# Fitting a nanobody to a helix and strands on a Hymenobacter protein

How does a binder grip a surface that mixes greasy side chains, charged groups and exposed backbone? Covering hydrocarbon sheds water favorably, but every buried polar group needs a new partner. That is the problem posed by this site, a helix and neighboring strands on a gamma-glutamylcyclotransferase AIG2-like domain-containing protein from Hymenobacter.

The target sequence is: MLGHLQFRALSPDEQTAYVFIYGTYLAQRYELEYGINLYHLDTFFCEVWVCQVQSEVVRLRSFTSRQPLLPYAALVRLPAL

The starting nanobody is: QVQLQESGGGLVQAGGSLRLSCAASGTIYSIDLMGWYRQAPGKEREFVATIASNGNTNYADSVKGRFTISRDNAKNTVYLQMNSLKPEDTAVYYCAVFDSGSRGRFRFPMYWGQGTQVTVSS

The predicted pose of the binder on its target:
């Protein structure tokens, strides 16, 4: 499994493939037209943002802190890093 | 371009089973992920299950133990075996595919089918 720094060095399409292949799905949330899937990747988390209108992956947001997990706290039990 | 065709939906009584299929065709490079999402009327499109090229599977908590995802890489086809169906499983089920185009393409291709209706009567 890649560490967070190694993951962030990948291109966006490589990051997306890595998350889909090796990630553990935790939860889903929604903002405006985006469906946002949260994944756990051993030592970090990653959100995959999908535009529901255009059906495209538009953003990846990887992080190790717990603050970006707050929108999910009422929905799921979250693993520790 | 990847085209997706879902099949296998229908009407079934609670406790019953259905098997969905989704075949991918067109210009295919590397299918990293195949899976299923669902959308009930008035609700957002919900994650159901995915299967990766390495066999890694993910399931929504609401379907774990009842649904089983599988794929046939030779046919570029994903299956969803849905057992112990409940009325809350009623939705349009959409096939989804991610194909990174490993031969130097830099697109974020996420492909979706047109959907197949699943209706579970109580």
């Amino acid at each position: 499994m890649l560490g967070h720094l190694q993951f962030r060095a990948l291109s966006p399409d490589e990051q997306t493939a890595y998350v889909f292949i090796y990630g553990t799905y935790l939860a889903q949330r929604y903002e405006l037209e985006y469906g946002i899937n949260l994944y756990h990747l051993d030592t970090f988390f990653c959100e995959v943002w999908v535009c529901q209108v255009q059906s495209e992956v538009v953003r990846l947001r990887s992080f190790t802190s717990r603050q970006p997990l707050l929108p999910y706290a009422a929905l799921v039990r979250l693993p520790a890093l | 371009q990847v085209q997706l065709q879902e099949s296998g939906g229908g009407l079934v009584q609670a406790g019953g089973s259905l098997r969905l299929s989704c075949a991918a065709s067109g210009t295919i490079y590397s299918i990293d992920l195949m899976g299923w999402y669902r959308q009930a009327p008035g609700k957002e499109r919900e994650f159901v299950a995915t299967i990766a090229s390495n066999g890694n599977t993910n399931y929504a908590d609401s379907v774990k133990g009842r649904f089983t995802i599988s794929r046939d890489n030779a046919k570029n086809t994903v299956y969803l075996q849905m057992n112990s169906l409940k009325p809350e499983d009623t939705a349009v089920y959409y096939c989804a595919v991610f194909d990174s185009g490993s031969r130097g393409r830099f697109r974020f291709p996420m492909y979706w089918g047109q959907g197949t209706q699943v209706t579970v009567s109580s």

All structures and outcomes here are computed by modelling the complex, and none is measured. Numbering runs sequentially along each chain, without an antibody numbering scheme. Every replacement is in the nanobody, and each variant is compared with the template, the best design so far.

## Phenylalanine 108 to aspartate

Is this variant worth pursuing for binding? No, it is predicted to bind far worse. Phe108, in the CDR3 loop, packs against the target's Val57. Aspartate probably puts a charge where a nonpolar surface is needed, and no reliable complex emerges.

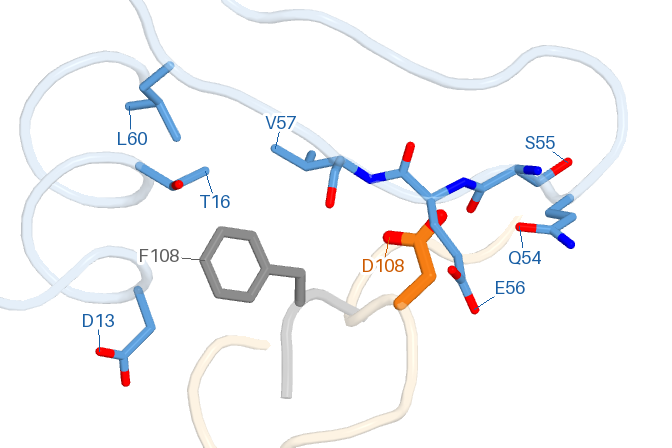
Phenylalanine 108 to aspartate near Thr16, Glu56 and Val57, with the old side chain gray, the new one orange and target residues blue. Each close-up shows one of several predicted models, with close polar atoms joined by dashes; the description keeps to bonds found in a majority of the models.

## Asparagine 56 to tryptophan, arginine 105 to glycine

Does this variant bind more tightly than the template? No, far less tightly in the model. Asn56, in CDR2, hydrogen-bonds to the target backbone at Ile21 and Gly23, while Arg105 in CDR3 has no steady partner. Losing the amide is a plausible cause, though the two effects cannot be separated.

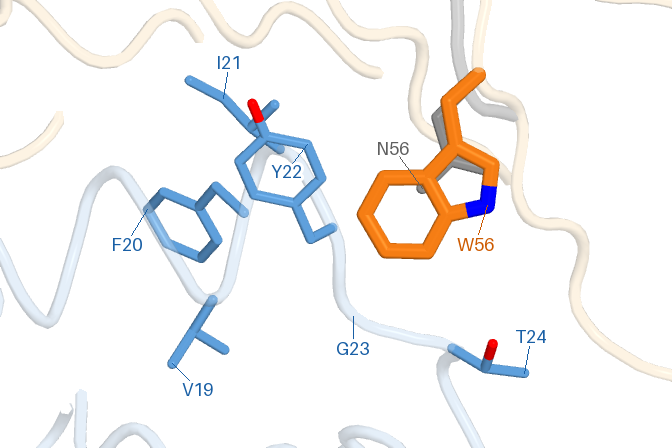
Asparagine 56 to tryptophan beside target Ile21, Tyr22 and Gly23.

## Leucine 33 to glycine

Would this replacement mature affinity? No, predicted affinity erodes sharply. Leu33, in CDR1, rests on the target's Phe20. Glycine leaves nothing to cover that ring and may also loosen the loop.

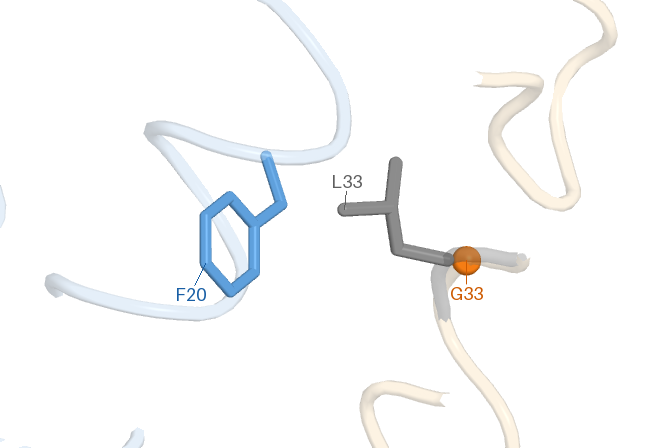
Leucine 33 to glycine beside target Phe20.

## Asparagine 54 to phenylalanine

Would this variant bind better or worse than the template? Much worse, the model predicts. Asn54, in CDR2, lies against the target's Ile21. A ring might seem a natural partner for isoleucine, but no dependable pose results, perhaps because space is limited.

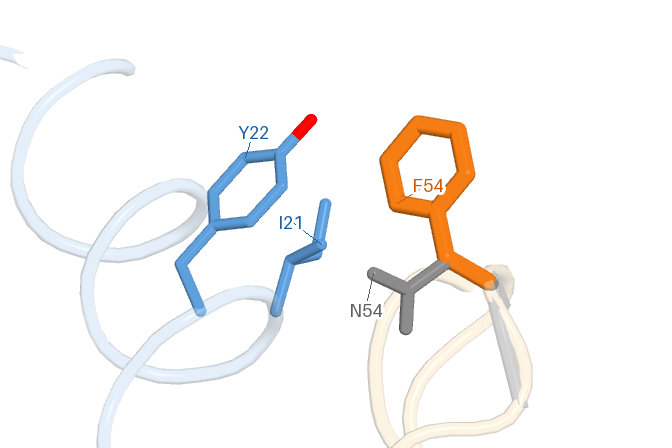
Asparagine 54 to phenylalanine near target Ile21 and Tyr22.

## Arginine 105 to histidine

Is this variant better, worse or tied? Predicted binding is about tied. Neither side chain touches the target consistently, which may explain the tolerance. The nanobody's Met110 picks up target Val57 without clear benefit, and the starting design remains the template.

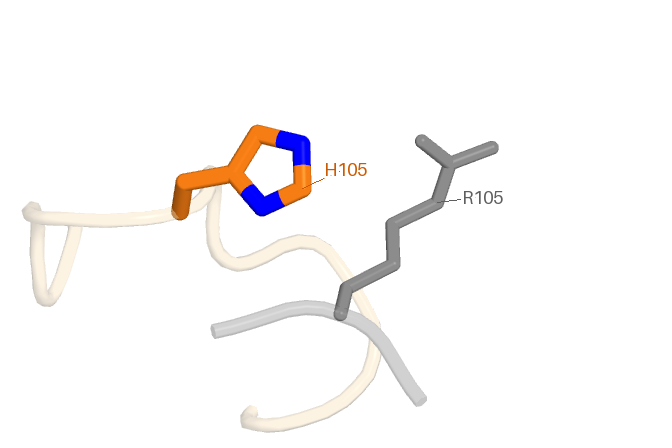
Arginine 105 to histidine, with no target residue close enough to be drawn.

## Asparagine 54 to arginine, phenylalanine 98 to asparagine

Is this pair worth pursuing? No, computed binding is far weaker. Phe98, in CDR3, covers Thr16, Ala17 and Phe20 on the target helix, and a small amide is an unlikely substitute. Arginine also adds bulk beside target Ile21, so either replacement could be responsible.

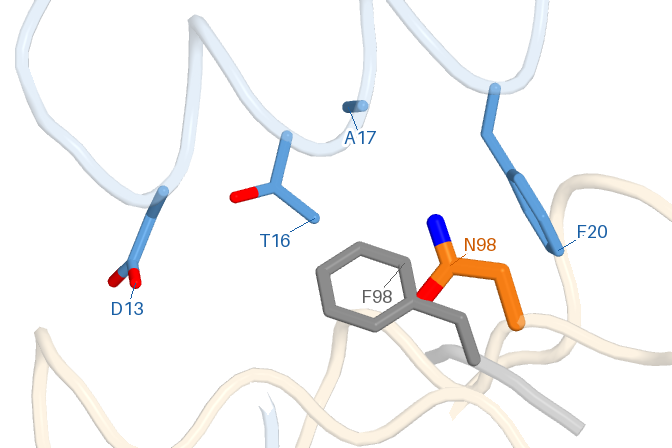
Phenylalanine 98 to asparagine near target Thr16, Ala17 and Phe20.

## Phenylalanine 98 to arginine, methionine 110 to aspartate

Does this variant hold the target more tightly than the template does? No, its predicted hold is much looser. Both original CDR3 side chains pack on the target's Phe20. Two charges probably suit that nonpolar patch poorly, though their separate costs are unknown.

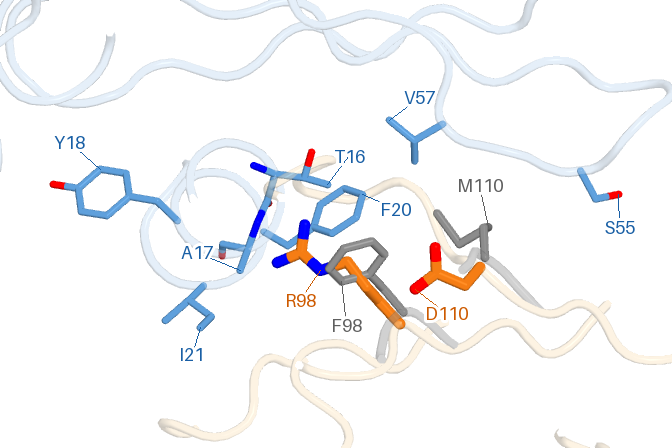
Phenylalanine 98 to arginine and methionine 110 to aspartate near target Ala17, Phe20 and Val57.

## Arginine 105 to threonine, phenylalanine 108 to tyrosine

Do these replacements mature affinity? No, modelled affinity falls steeply. Arg105 has no regular contact to lose, so suspicion falls on the hydroxyl added to the ring that meets target Val57. This pair alone cannot settle the matter.

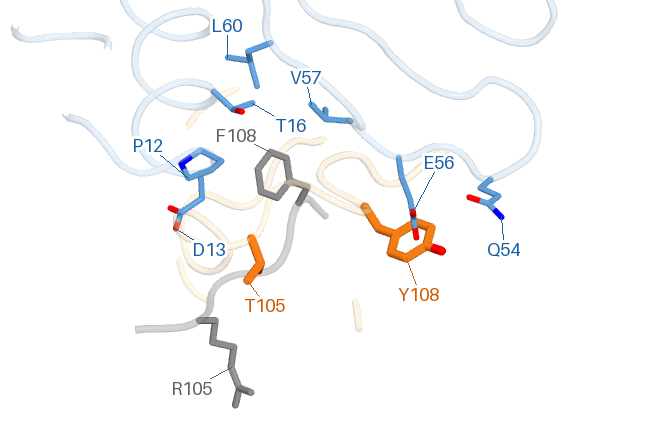
Arginine 105 to threonine and phenylalanine 108 to tyrosine near target Pro12, Thr16 and Val57.

## Asparagine 58 to histidine, phenylalanine 106 to proline

Would this variant bind better or worse? Far worse, by prediction. Asn58, in CDR2, hydrogen-bonds to the target backbone at Gly23 and Tyr25 and packs on Thr24 and Tyr25. Histidine may miss that geometry. Phe106 has no lasting contact here, but proline could reshape CDR3.

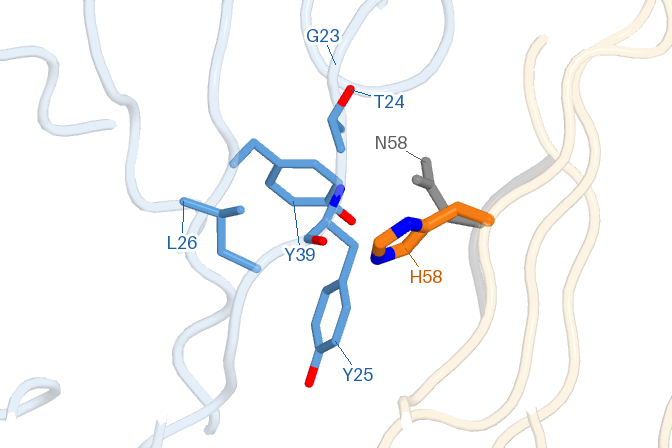
Asparagine 58 to histidine beside target Gly23, Thr24 and Tyr25.

## Phenylalanine 98 to isoleucine, phenylalanine 106 to lysine

Better, worse or a tie? Much worse in the model. Isoleucine keeps position 98 hydrophobic but may not span the target helix as the flat ring does. Lysine removes a second CDR3 ring, so the cause stays ambiguous.

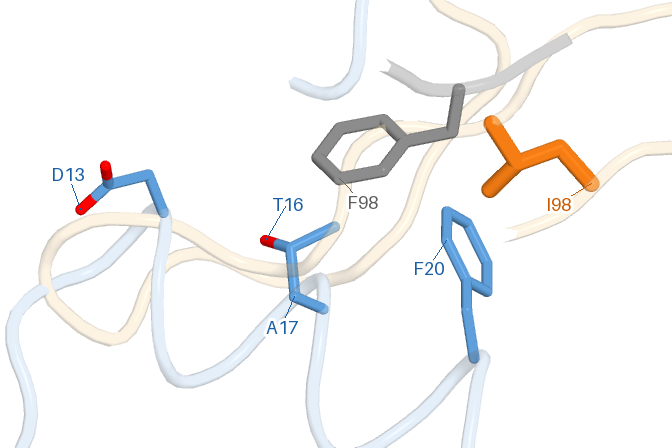
Phenylalanine 98 to isoleucine near target Thr16, Ala17 and Phe20.

## Leucine 33 to phenylalanine, methionine 110 to phenylalanine

Is this variant one to pursue for binding? No, it is expected to bind far worse. Leu33 and Met110 both touch the target's Phe20, and two larger rings may crowd it. Nonpolar character alone appears insufficient.

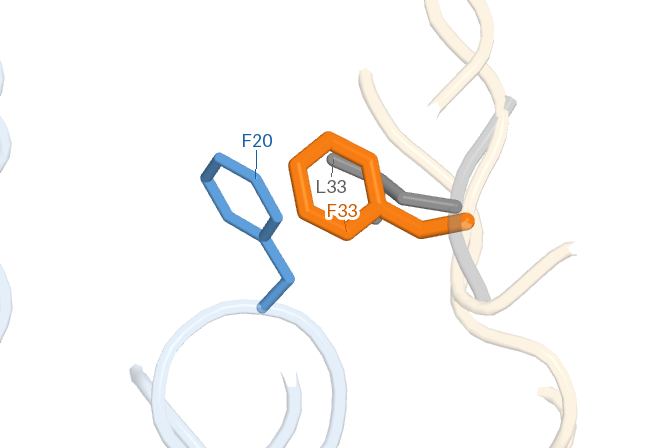
Leucine 33 to phenylalanine beside target Phe20.

## Phenylalanine 108 to tyrosine

Does this replacement alone tighten binding? No, predicted binding is far looser. One hydroxyl on the ring beside target Val57 is enough to lose a credible pose, and could account for the earlier pairing with Thr105. Together with the aspartate result, this suggests a spot that disfavors polar groups.

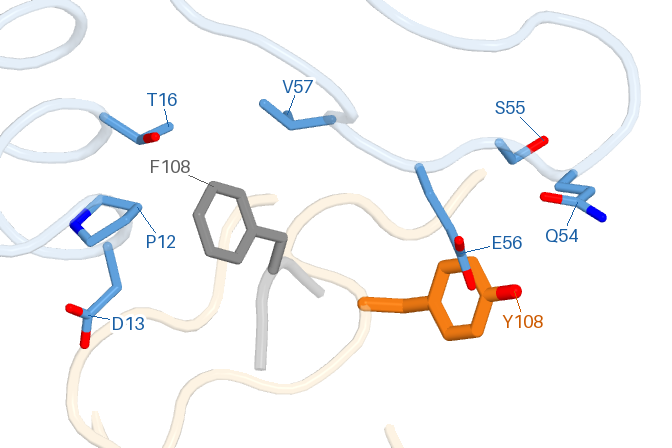
Phenylalanine 108 to tyrosine near target Thr16, Glu56 and Val57.

## Phenylalanine 98 to arginine, phenylalanine 106 to valine

Would this pair count as affinity maturation? No, computed affinity drops heavily. The ring covering the target's Thr16, Ala17 and Phe20 is gone again. Every variant lacking Phe98 has fared badly, although each carries a second replacement.

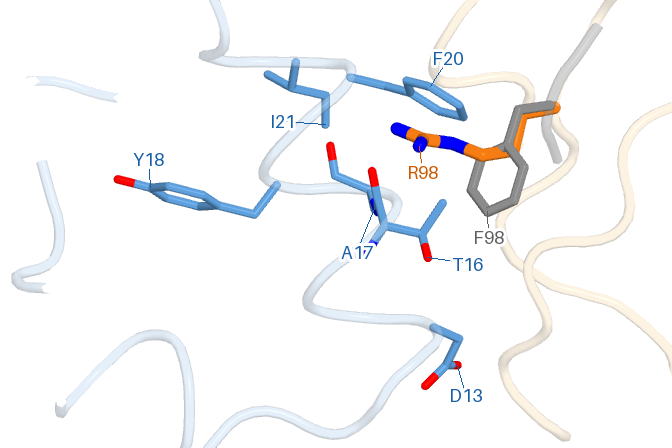
Phenylalanine 98 to arginine near target Thr16, Ala17 and Phe20.

## Asparagine 56 to threonine

Would this variant bind better or worse than the template? Far worse, according to the model. Threonine is polar but shorter, and probably cannot reproduce the amide's bonds to the target backbone at Ile21 and Gly23. Tryptophan lacks that amide too.

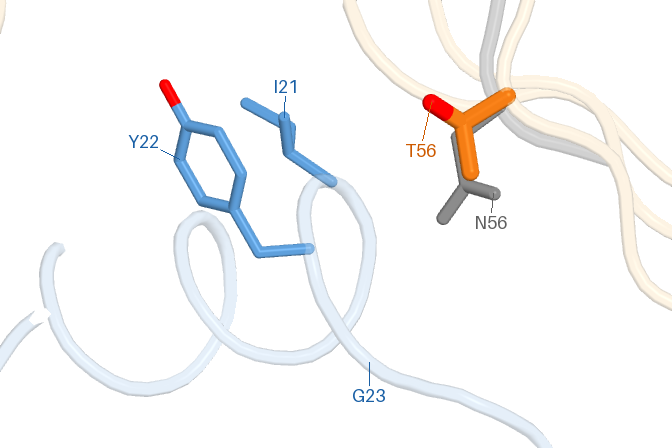
Asparagine 56 to threonine beside target Ile21, Tyr22 and Gly23.

## Aspartate 32 to valine, serine 100 to arginine

Is this variant better, worse or level? Better, in predicted binding. In CDR1, Asp32 lies against the target's Ile21, and valine keeps that contact while adding Ala17. In CDR3, Ser100 has no steady partner, whereas arginine forms a salt bridge with target Asp13 and packs on Glu14. Both suit the local chemistry, and neither can take sole credit.

Elsewhere, Arg107 meets target Glu56, Phe108 gains a backbone-to-backbone hydrogen bond with Val57, and Met110 reaches Val50. Phe98 leaves target Ala17, and Trp112 leaves Ser55. This variant becomes the template, carrying both replacements forward.

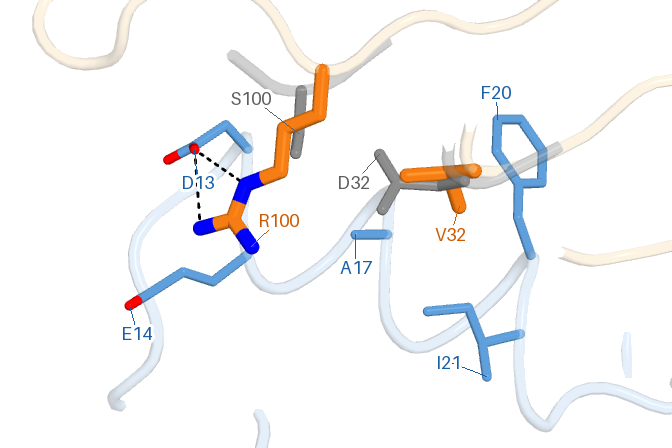
Aspartate 32 to valine and serine 100 to arginine near target Asp13, Glu14, Ala17 and Ile21.

## Asparagine 58 to leucine, arginine 107 to tyrosine

Is this pair worth pursuing? No, predicted binding is far below the new template's. Leucine's side chain cannot hydrogen-bond to the target's Gly23 and Tyr25, and tyrosine cannot keep Arg107's salt bridge with target Glu56. Either loss could matter.

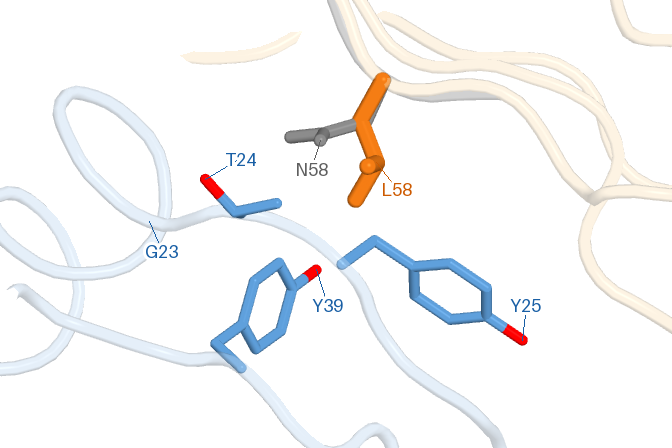
Asparagine 58 to leucine beside target Gly23, Thr24 and Tyr25.

## Proline 109 to serine

Does this variant bind more tightly than the template? Yes, the model predicts tighter binding. Proline and serine both only graze the target's Ser55 and Glu56, so direct contacts do not explain it. Removing the proline ring may let CDR3 settle differently.

Val32 shifts from target Ala17 to Phe20, Phe98 trades Thr16 for Val50, and Arg105 reaches Pro12. Asn56 loses its bond to target Gly23. Serine is kept.

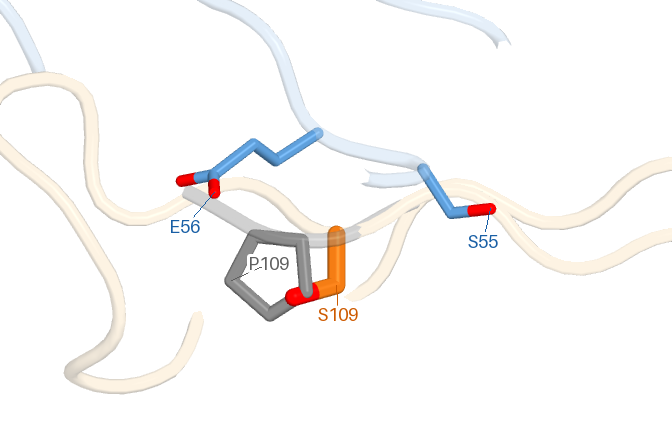
Proline 109 to serine beside target Ser55 and Glu56.

## What this target wants from a binder

The best design combines aspartate 32 to valine, serine 100 to arginine and proline 109 to serine. It is predicted to bind far better than the start, with a confidently modelled interface.

Its sequence is: QVQLQESGGGLVQAGGSLRLSCAASGTIYSIVLMGWYRQAPGKEREFVATIASNGNTNYADSVKGRFTISRDNAKNTVYLQMNSLKPEDTAVYYCAVFDRGSRGRFRFSMYWGQGTQVTVSS

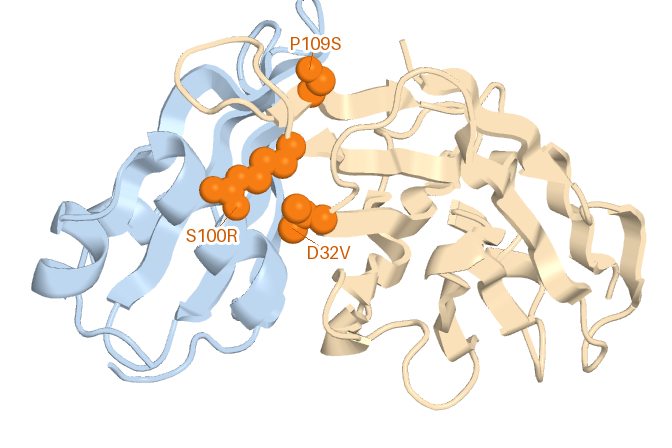
The final complex, with the target pale blue, the nanobody pale orange and the side chains that differ from the start as orange spheres.

The predictions favor closely fitted nonpolar cover for the target's Phe20, Ile21 and Val57. The nanobody's Val32, Leu33, Phe98 and Phe108 all meet Phe20, and both phenylalanines also reach Val57. Phe106, initially without a steady contact, ends up on target Pro12 and Val57 through Leu60, while Met110 packs on Val50.

For the polar parts, the models favor asparagines at nanobody positions 56 and 58 to bond with exposed backbone, Arg100 opposite target Asp13, and serine over proline at 109. CDR3 also pairs its backbone with target Ser55 and Val57. The framework residues Tyr37, Glu44, Arg45 and Phe47 hold the target's Tyr25, Gln28, Tyr30 and Asn37, though no variant tests them.

The predictions argue against polar groups at nanobody position 108, glycine at 33, bulk at 54 and replacing Asn56. Less certainly, because the evidence comes from paired replacements, they also discourage giving up Phe98 or Asn58 and crowding the target's Phe20 with extra rings.